The surface that this nanobody covered on its target, a heme-binding protein from Verrucomicrobiales, included a helix lined with polar and charged side chains, a glycine-rich loop, a small hydrophobic patch and another loop bearing a phenylalanine. All structures and binding outcomes here were computed, and none was measured.

Target sequence: MKYLLIIPFLFWAGLAHGEENKNQFKVAERTFEVPSSWKVEKPSSRMRKAQYKNGKAEIVVFYFGAGSGGSVEANVDRWIGQFKEPKEKLSTKVEKVEVKKSKITTVSAKGTYMSGSPFGQKVPMPNYAMRAAIIECEGGPIFIKMTGPIDEVLSSAKSFDKAVRSGL

Starting nanobody, numbered sequentially along the chain: QLQLVESGGGLVQPGGSLRLSCEASGSTSSIRMTAWYRQAPGKQRELVAWIGRKDVIFYADSVKGRFTISRDNAKNTVYLQMNSLRPEDTAIYYCAAQYTAGNLIKAHWGKGTPVTVSS

Co-folded model of the target and the binder:
Amino acid sequence: MKYLLIIPFLFWAGLAHGEENKNQFKVAERTFEVPSSWKVEKPSSRMRKAQYKNGKAEIVVFYFGAGSGGSVEANVDRWIGQFKEPKEKLSTKVEKVEVKKSKITTVSAKGTYMSGSPFGQKVPMPNYAMRAAIIECEGGPIFIKMTGPIDEVLSSAKSFDKAVRSGL
Amino acid sequence: QLQLVESGGGLVQPGGSLRLSCEASGSTSSIRMTAWYRQAPGKQRELVAWIGRKDVIFYADSVKGRFTISRDNAKNTVYLQMNSLRPEDTAIYYCAAQYTAGNLIKAHWGKGTPVTVSS
């Protein structure tokens, strides 16, 4: 006797909808290319337009649209404030460049990252780093943030920057 | 000690408007963000909107263009103006604040204010 495994029609319906490129995400009418090593995850909140894992590093994309999101400076301050240490005790770097007429602000920080829901319990993650980018766009800024153990974030920094610039 | 009191909920017809208030008292200068969440019967609590320092604002897609979050710092109050209300907006609405306490980042939740949208 052989068992015939019936694959549910809904499972195969995804194949009938054409190709989704898991090495891309689309936000603010831009298409970004991500490394194949970044594993796609279902966004864990409705604020996240895309979510990936690369080893222990997490990459998330936010977009709030026009008239939302606040200034670049306010968001840099908000991200630095996700670390336990006061700003003056963190190793932080803020870099601004213009690429293809798009202004990009890149934020790097190292310290104890306070992981968890903004309005729930937080878990301190020592020896973490953040590398994050704010891309200024006509429809409102695009936010891309990578967090994880320092060595994984540092080793992924160039591929992160390449992904950020791929949508310009 | 931080306290949050919601008010302004009630019964309203579809297409109507309500203004929710979240008044903070106690250690209000330590507040970093204030949010509105809602929980419909039998559903998980979901984020509606939040407002942070320097007026960083987020809206859930389901309410964008209909709801407006704002702050009056003189009254220590965050508002949620809810326009074009729909039956699916029916829920208990909760205010939540993220704040600093020493070296810790903590959250405090209000008790909620019910909103019912029905004809």

Each variant was built on the parent, meaning the best design up to that point.

## Variant 1: M33K

The predicted outcome of M33K was a large loss of affinity. The binder's Met33, in CDR1, had rested against the target's Phe119, and with lysine there, no reliable complex emerged. Burying a charge beside that ring probably cost more than the contact could repay.

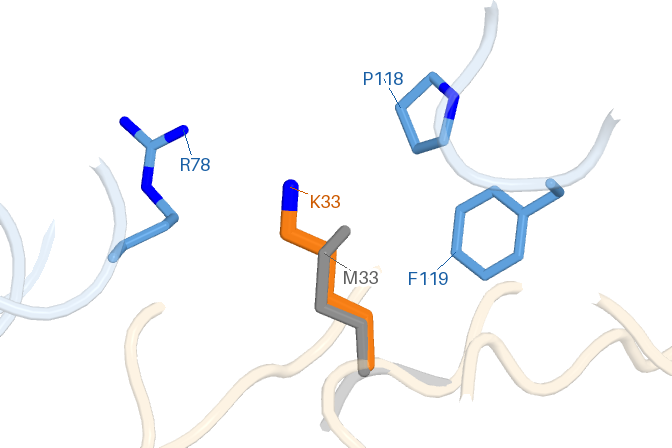
M33K overlaid on the parent's pose, with the old side chain gray, the new one orange and target residues Arg78, Pro118 and Phe119 blue. Throughout, dashed lines are the polar contacts of just the one model drawn; the discussion ignores those that don't recur across predictions.

## Variant 2: K54W and A96Q

Carrying K54W and A96Q, the binder was predicted to bind far more weakly than its parent. Its Lys54, in CDR2, had formed a salt bridge with Asp77 on the target's helix, while its Ala96, in CDR3, had touched target Phe119. The variant could not be placed with confidence. Losing the charge or crowding the ring could each have been responsible.

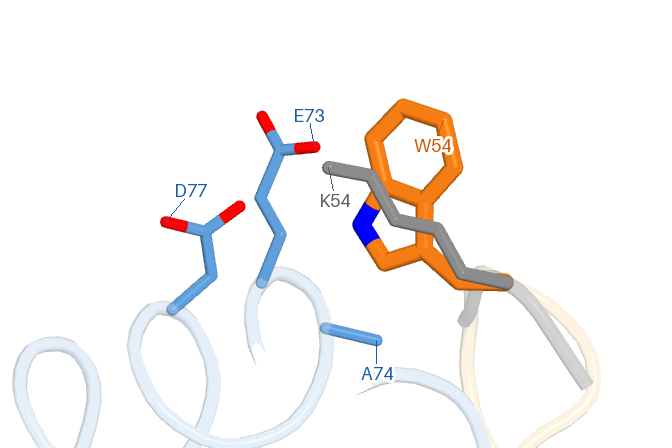
K54W overlaid on the parent's pose, beside target Glu73, Ala74 and Asp77.

## Variant 3: F58V

I'd call F58V a predicted winner for binding, and it became the parent. In CDR2, Phe58 had leaned on the target's hydrophobic Met47 and Phe64. Valine kept only the Phe64 contact, but the binder's framework Glu46 gained a salt bridge to target Arg46. The smaller side chain may have let the surfaces settle together more comfortably.

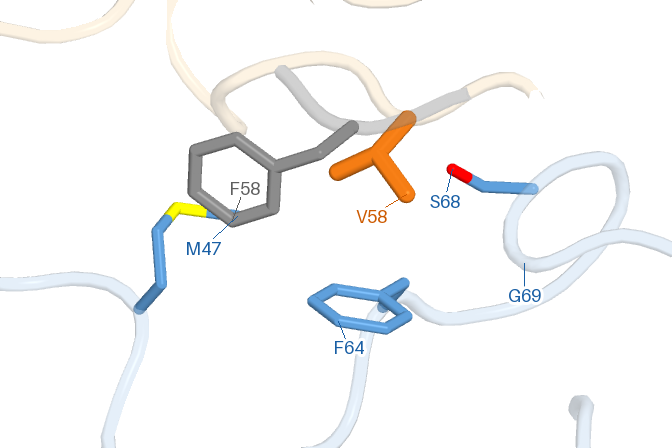
F58V with target Met47, Phe64, Ser68 and Gly69.

## Variant 4: V58M

In modelled binding, the V58M variant was impaired. Methionine still reached target Phe64, but the backbone of binder Ile57 lost its hydrogen bond to target Ser68, and binder Ile105 came away from target Met114. The longer side chain seemingly nudged other parts of the interface out of place.

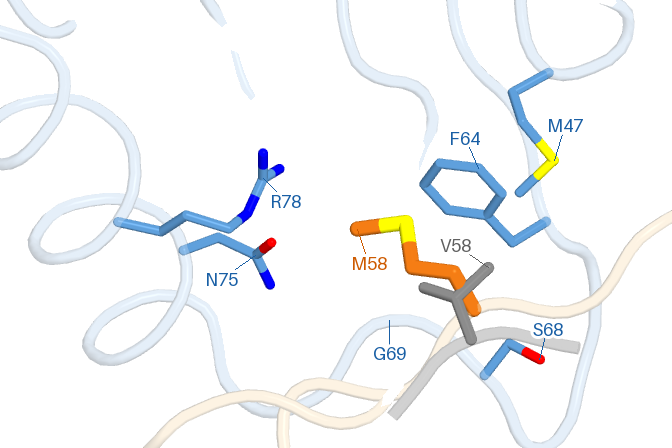
V58M with target Met47, Phe64, Ser68, Gly69, Asn75 and Arg78.

## Variant 5: T34L, A96R and L104V

For T34L, A96R and L104V together, the prediction was a steep drop in affinity, with no dependable binding geometry. In the parent, Thr34 only grazed target Phe119 and Leu104 had no consistent partner. Ala96 sat directly against that ring, making the bulky, charged arginine a plausible but unproven culprit.

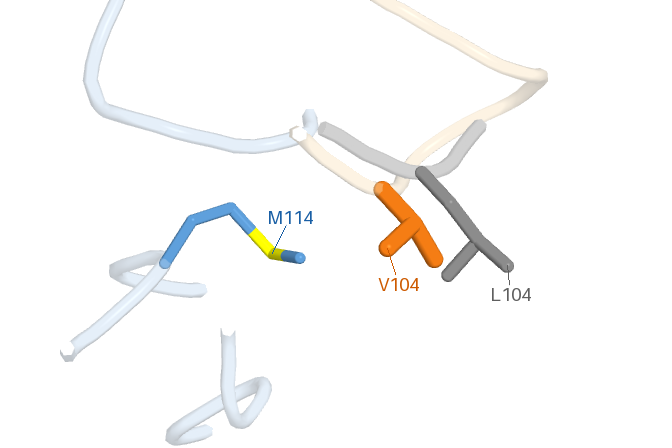
L104V overlaid on the parent's pose, near target Met114.

## Variant 6: T34P and W50Y

With T34P and W50Y, the binder was expected to bind less well than its parent. Its Trp50, in CDR2, had lain against target Arg78. Tyrosine instead met target Glu73 and hydrogen-bonded to Asp77, and the nanobody sat differently. Proline in CDR1 lost threonine's faint contact with target Phe119. Either the smaller aromatic ring or proline's backbone constraint might have caused the shift.

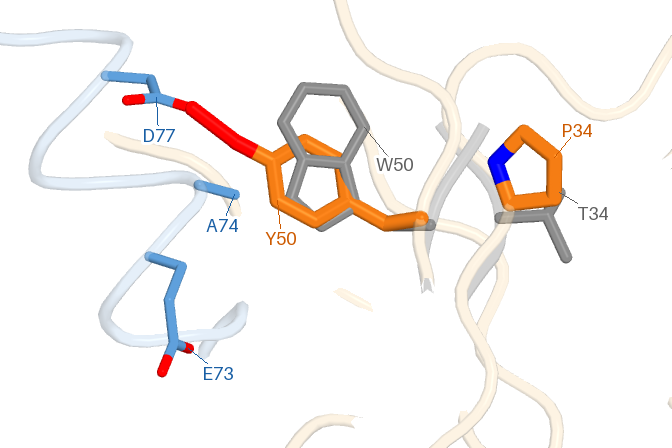
W50Y and T34P with target Glu73, Ala74 and Asp77, the parent overlaid on the variant's pose.

## Variant 7: Q98N and N103G

I'd call Q98N with N103G about neutral for predicted binding, so the parent stayed. In CDR3, the shorter Asn98 preserved glutamine's hydrogen bond to the backbone of target Pro118 and its contact with Phe119. Binder Gly103 gave up most of asparagine's contact with target Lys84, apparently at little cost.

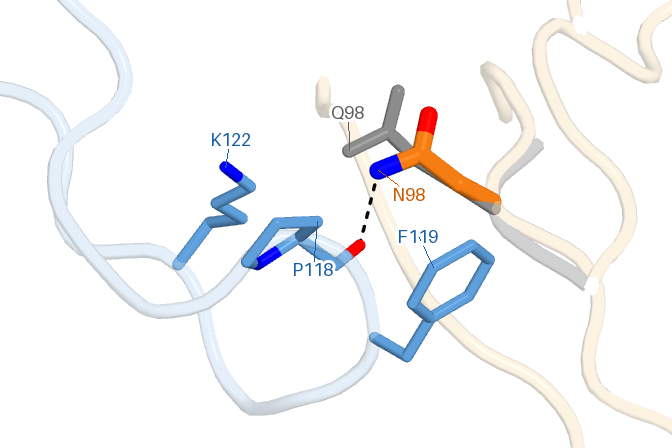
Q98N with target Pro118, Phe119 and Lys122.

## Variant 8: T34I, V56G and Y59N

Binding-wise, the variant with T34I, V56G and Y59N was predicted to be severely impaired, and it found no convincing pose. The parent's Thr34 had brushed target Phe119, its Val56 had contacted target Ala74, and the backbone of its Tyr59 had hydrogen-bonded to target Ser68. Glycine may have removed useful packing and loosened CDR2, though the three effects could not be separated.

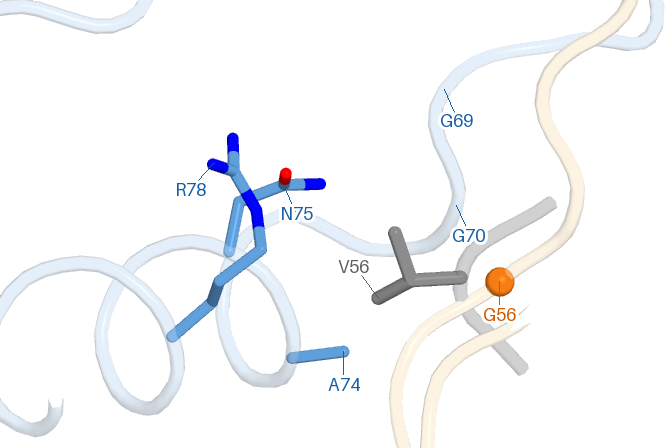
V56G overlaid on the parent's pose, with target Gly69, Gly70, Ala74, Asn75 and Arg78.

## Variant 9: K54R, I57L and N103G

K54R, I57L and N103G brought a predicted gain of affinity, and all three were carried forward. Binder Arg54 kept the salt bridge to target Asp77 while also touching Ala74 and hydrogen-bonding to the backbone of Glu73. Next door, binder Asp55 gained hydrogen bonds to target Ser71. The binder's Leu57 retained its backbone bonds to target Ser68 and Gly69, and its Gly103 scarcely reached target Lys84. The added contacts clustered in CDR2, but no single edit could claim the gain.

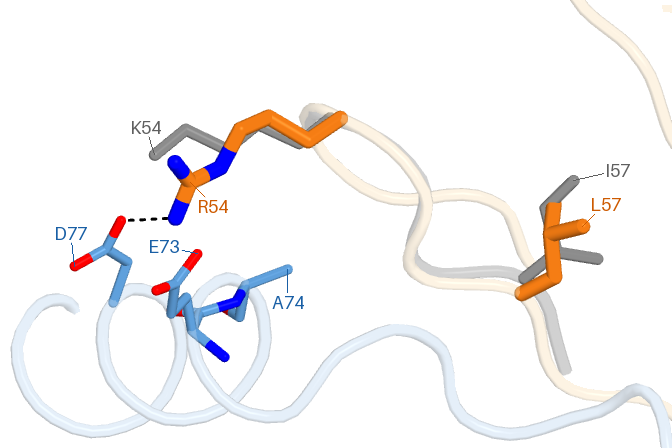
I57L and K54R with target Glu73, Ala74 and Asp77.

## Variant 10: L57Q and A96Y

Bearing L57Q and A96Y, the binder fell far below its parent in computed binding, and its placement became uncertain. Its Leu57 had held target Ser68 and Gly69 through backbone atoms, which glutamine also has. Suspicion therefore fell more on the tyrosine, which may not have fitted where alanine met target Phe119.

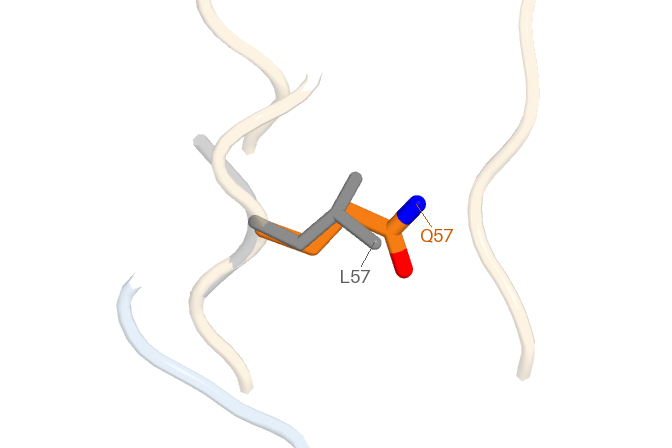
L57Q overlaid on the parent's pose, with no target residue near enough to draw.

## Variant 11: G52S and V56I

I'd rate G52S with V56I a winner in predicted binding, and the pair joined the parent. Binder Val56 had touched only target Ala74, whereas isoleucine also reached Gly69, Gly70, Asn75 and Arg78. Binder position 52 had no lasting target contact before or after. Elsewhere, the binder's Arg54 settled against target Asp77 and its Asp55 let go of target Ser71. Better filling between loop and helix was the likely benefit, although serine could have helped indirectly.

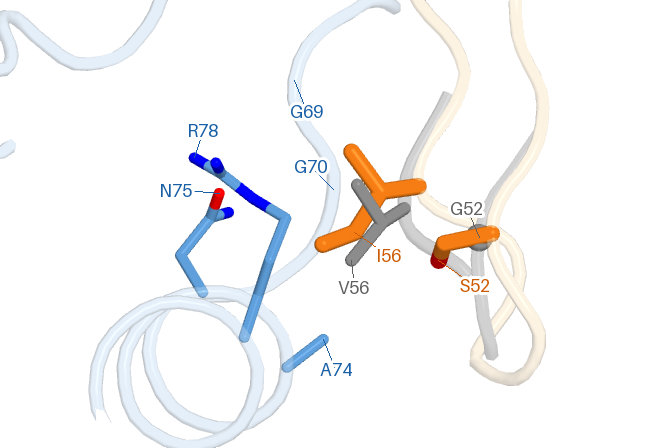
V56I and G52S with target Gly69, Gly70, Ala74, Asn75 and Arg78.

## Variant 12: R54G, A96G and G103E

As for modelled binding, the variant with R54G, A96G and G103E was badly impaired. The binder's Gly54 lost the salt bridge to target Asp77, its Gly96 hardly met target Phe119, and its Ile105 left target Gln82. Binder Glu103, despite its complementary charge, only skimmed target Lys84, as glycine had. Stripping side chains from two separate contact sites probably did the damage.

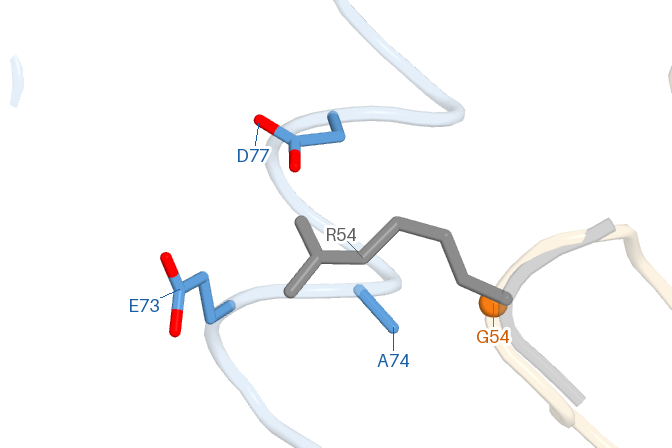
R54G with target Glu73, Ala74 and Asp77.

## Variant 13: R54K

The prediction for R54K was essentially no change in affinity, and the parent kept arginine. Lysine gave up the packing against target Ala74 and Asp77 but preserved the salt bridge. This suggested that the positive charge mattered more than which side chain supplied it.

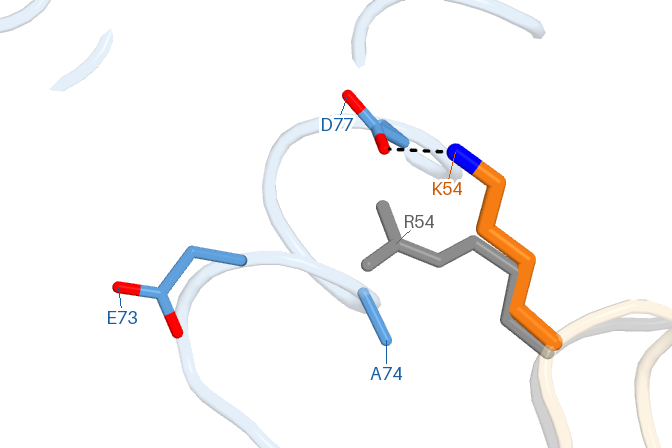
R54K with target Glu73, Ala74 and Asp77.

## Variant 14: V58F

Carrying V58F, the binder was predicted to be weaker than its parent. Phenylalanine regained target Met47 alongside Phe64, but binder Trp50 left target Arg78 for that same patch. Binder Leu57 also traded its bond with the backbone of target Gly69 for one with the backbone of Ser68. The bigger ring seemed to gain contact at its neighbours' expense.

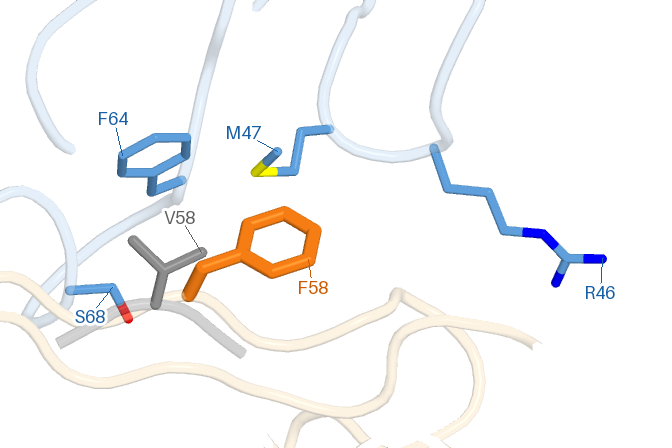
V58F with target Arg46, Met47, Phe64 and Ser68.

## Variant 15: V58I and I105W

I'd call V58I with I105W a predicted loser for binding. Binder Ile58 touched target Phe64 just as valine had. In CDR3, Trp105 kept isoleucine's contacts with target Gln82, Met114 and Lys122 and added Phe83. These contacts did not explain the loss.

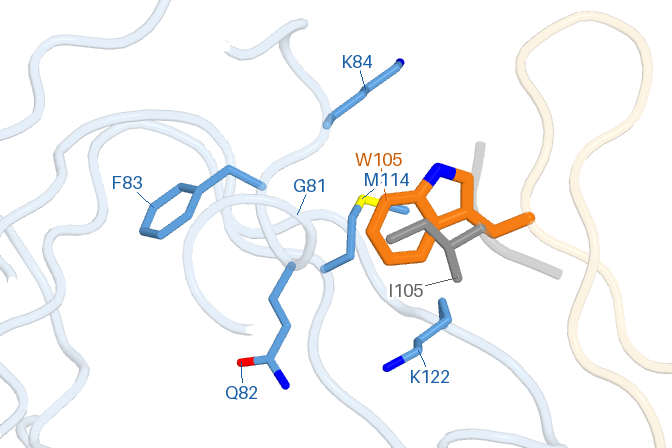
I105W with target Gly81, Gln82, Phe83, Lys84, Met114 and Lys122.

## What this target wanted

The best design was variant 11, which carried G52S, K54R, V56I, I57L, F58V and N103G. It had a confidently modelled interface and was predicted to bind far better than the start.

Final sequence: QLQLVESGGGLVQPGGSLRLSCEASGSTSSIRMTAWYRQAPGKQRELVAWISRRDILVYADSVKGRFTISRDNAKNTVYLQMNSLRPEDTAIYYCAAQYTAGGLIKAHWGKGTPVTVSS

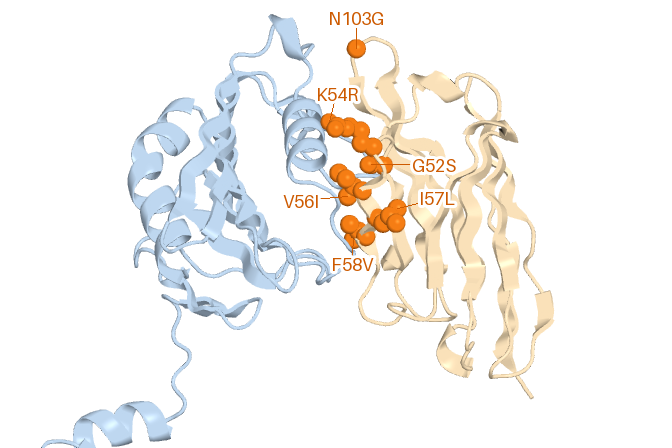
The final complex, with the target pale blue, the binder pale orange and side chains that differ from the start as orange spheres.

The predictions favored a snug, largely hydrophobic pocket around the target's Phe119, built from the binder's Met33, Ala35, Tyr37, Ala96, Ala107 and Trp109. An amide side chain at binder position 98 bonded to the adjacent target backbone. Lysine at binder position 33 was strongly disfavored, as was every variant that replaced Ala96, though each of those carried other edits too.

Along the target's helix and glycine-rich loop, they favored a positive charge at binder position 54 facing target Asp77, tryptophan at 50 against target Arg78, a space-filling isoleucine at 56 and backbone hydrogen bonds from 57. Much of that evidence came from combined edits, which also argued against glycine at 54 or 56 and against enlarging the binder's Ile105.

The clearest preference was at binder position 58, beside target Phe64. Compact valine was predicted to bind better than either methionine or phenylalanine, both of which disturbed contacts elsewhere.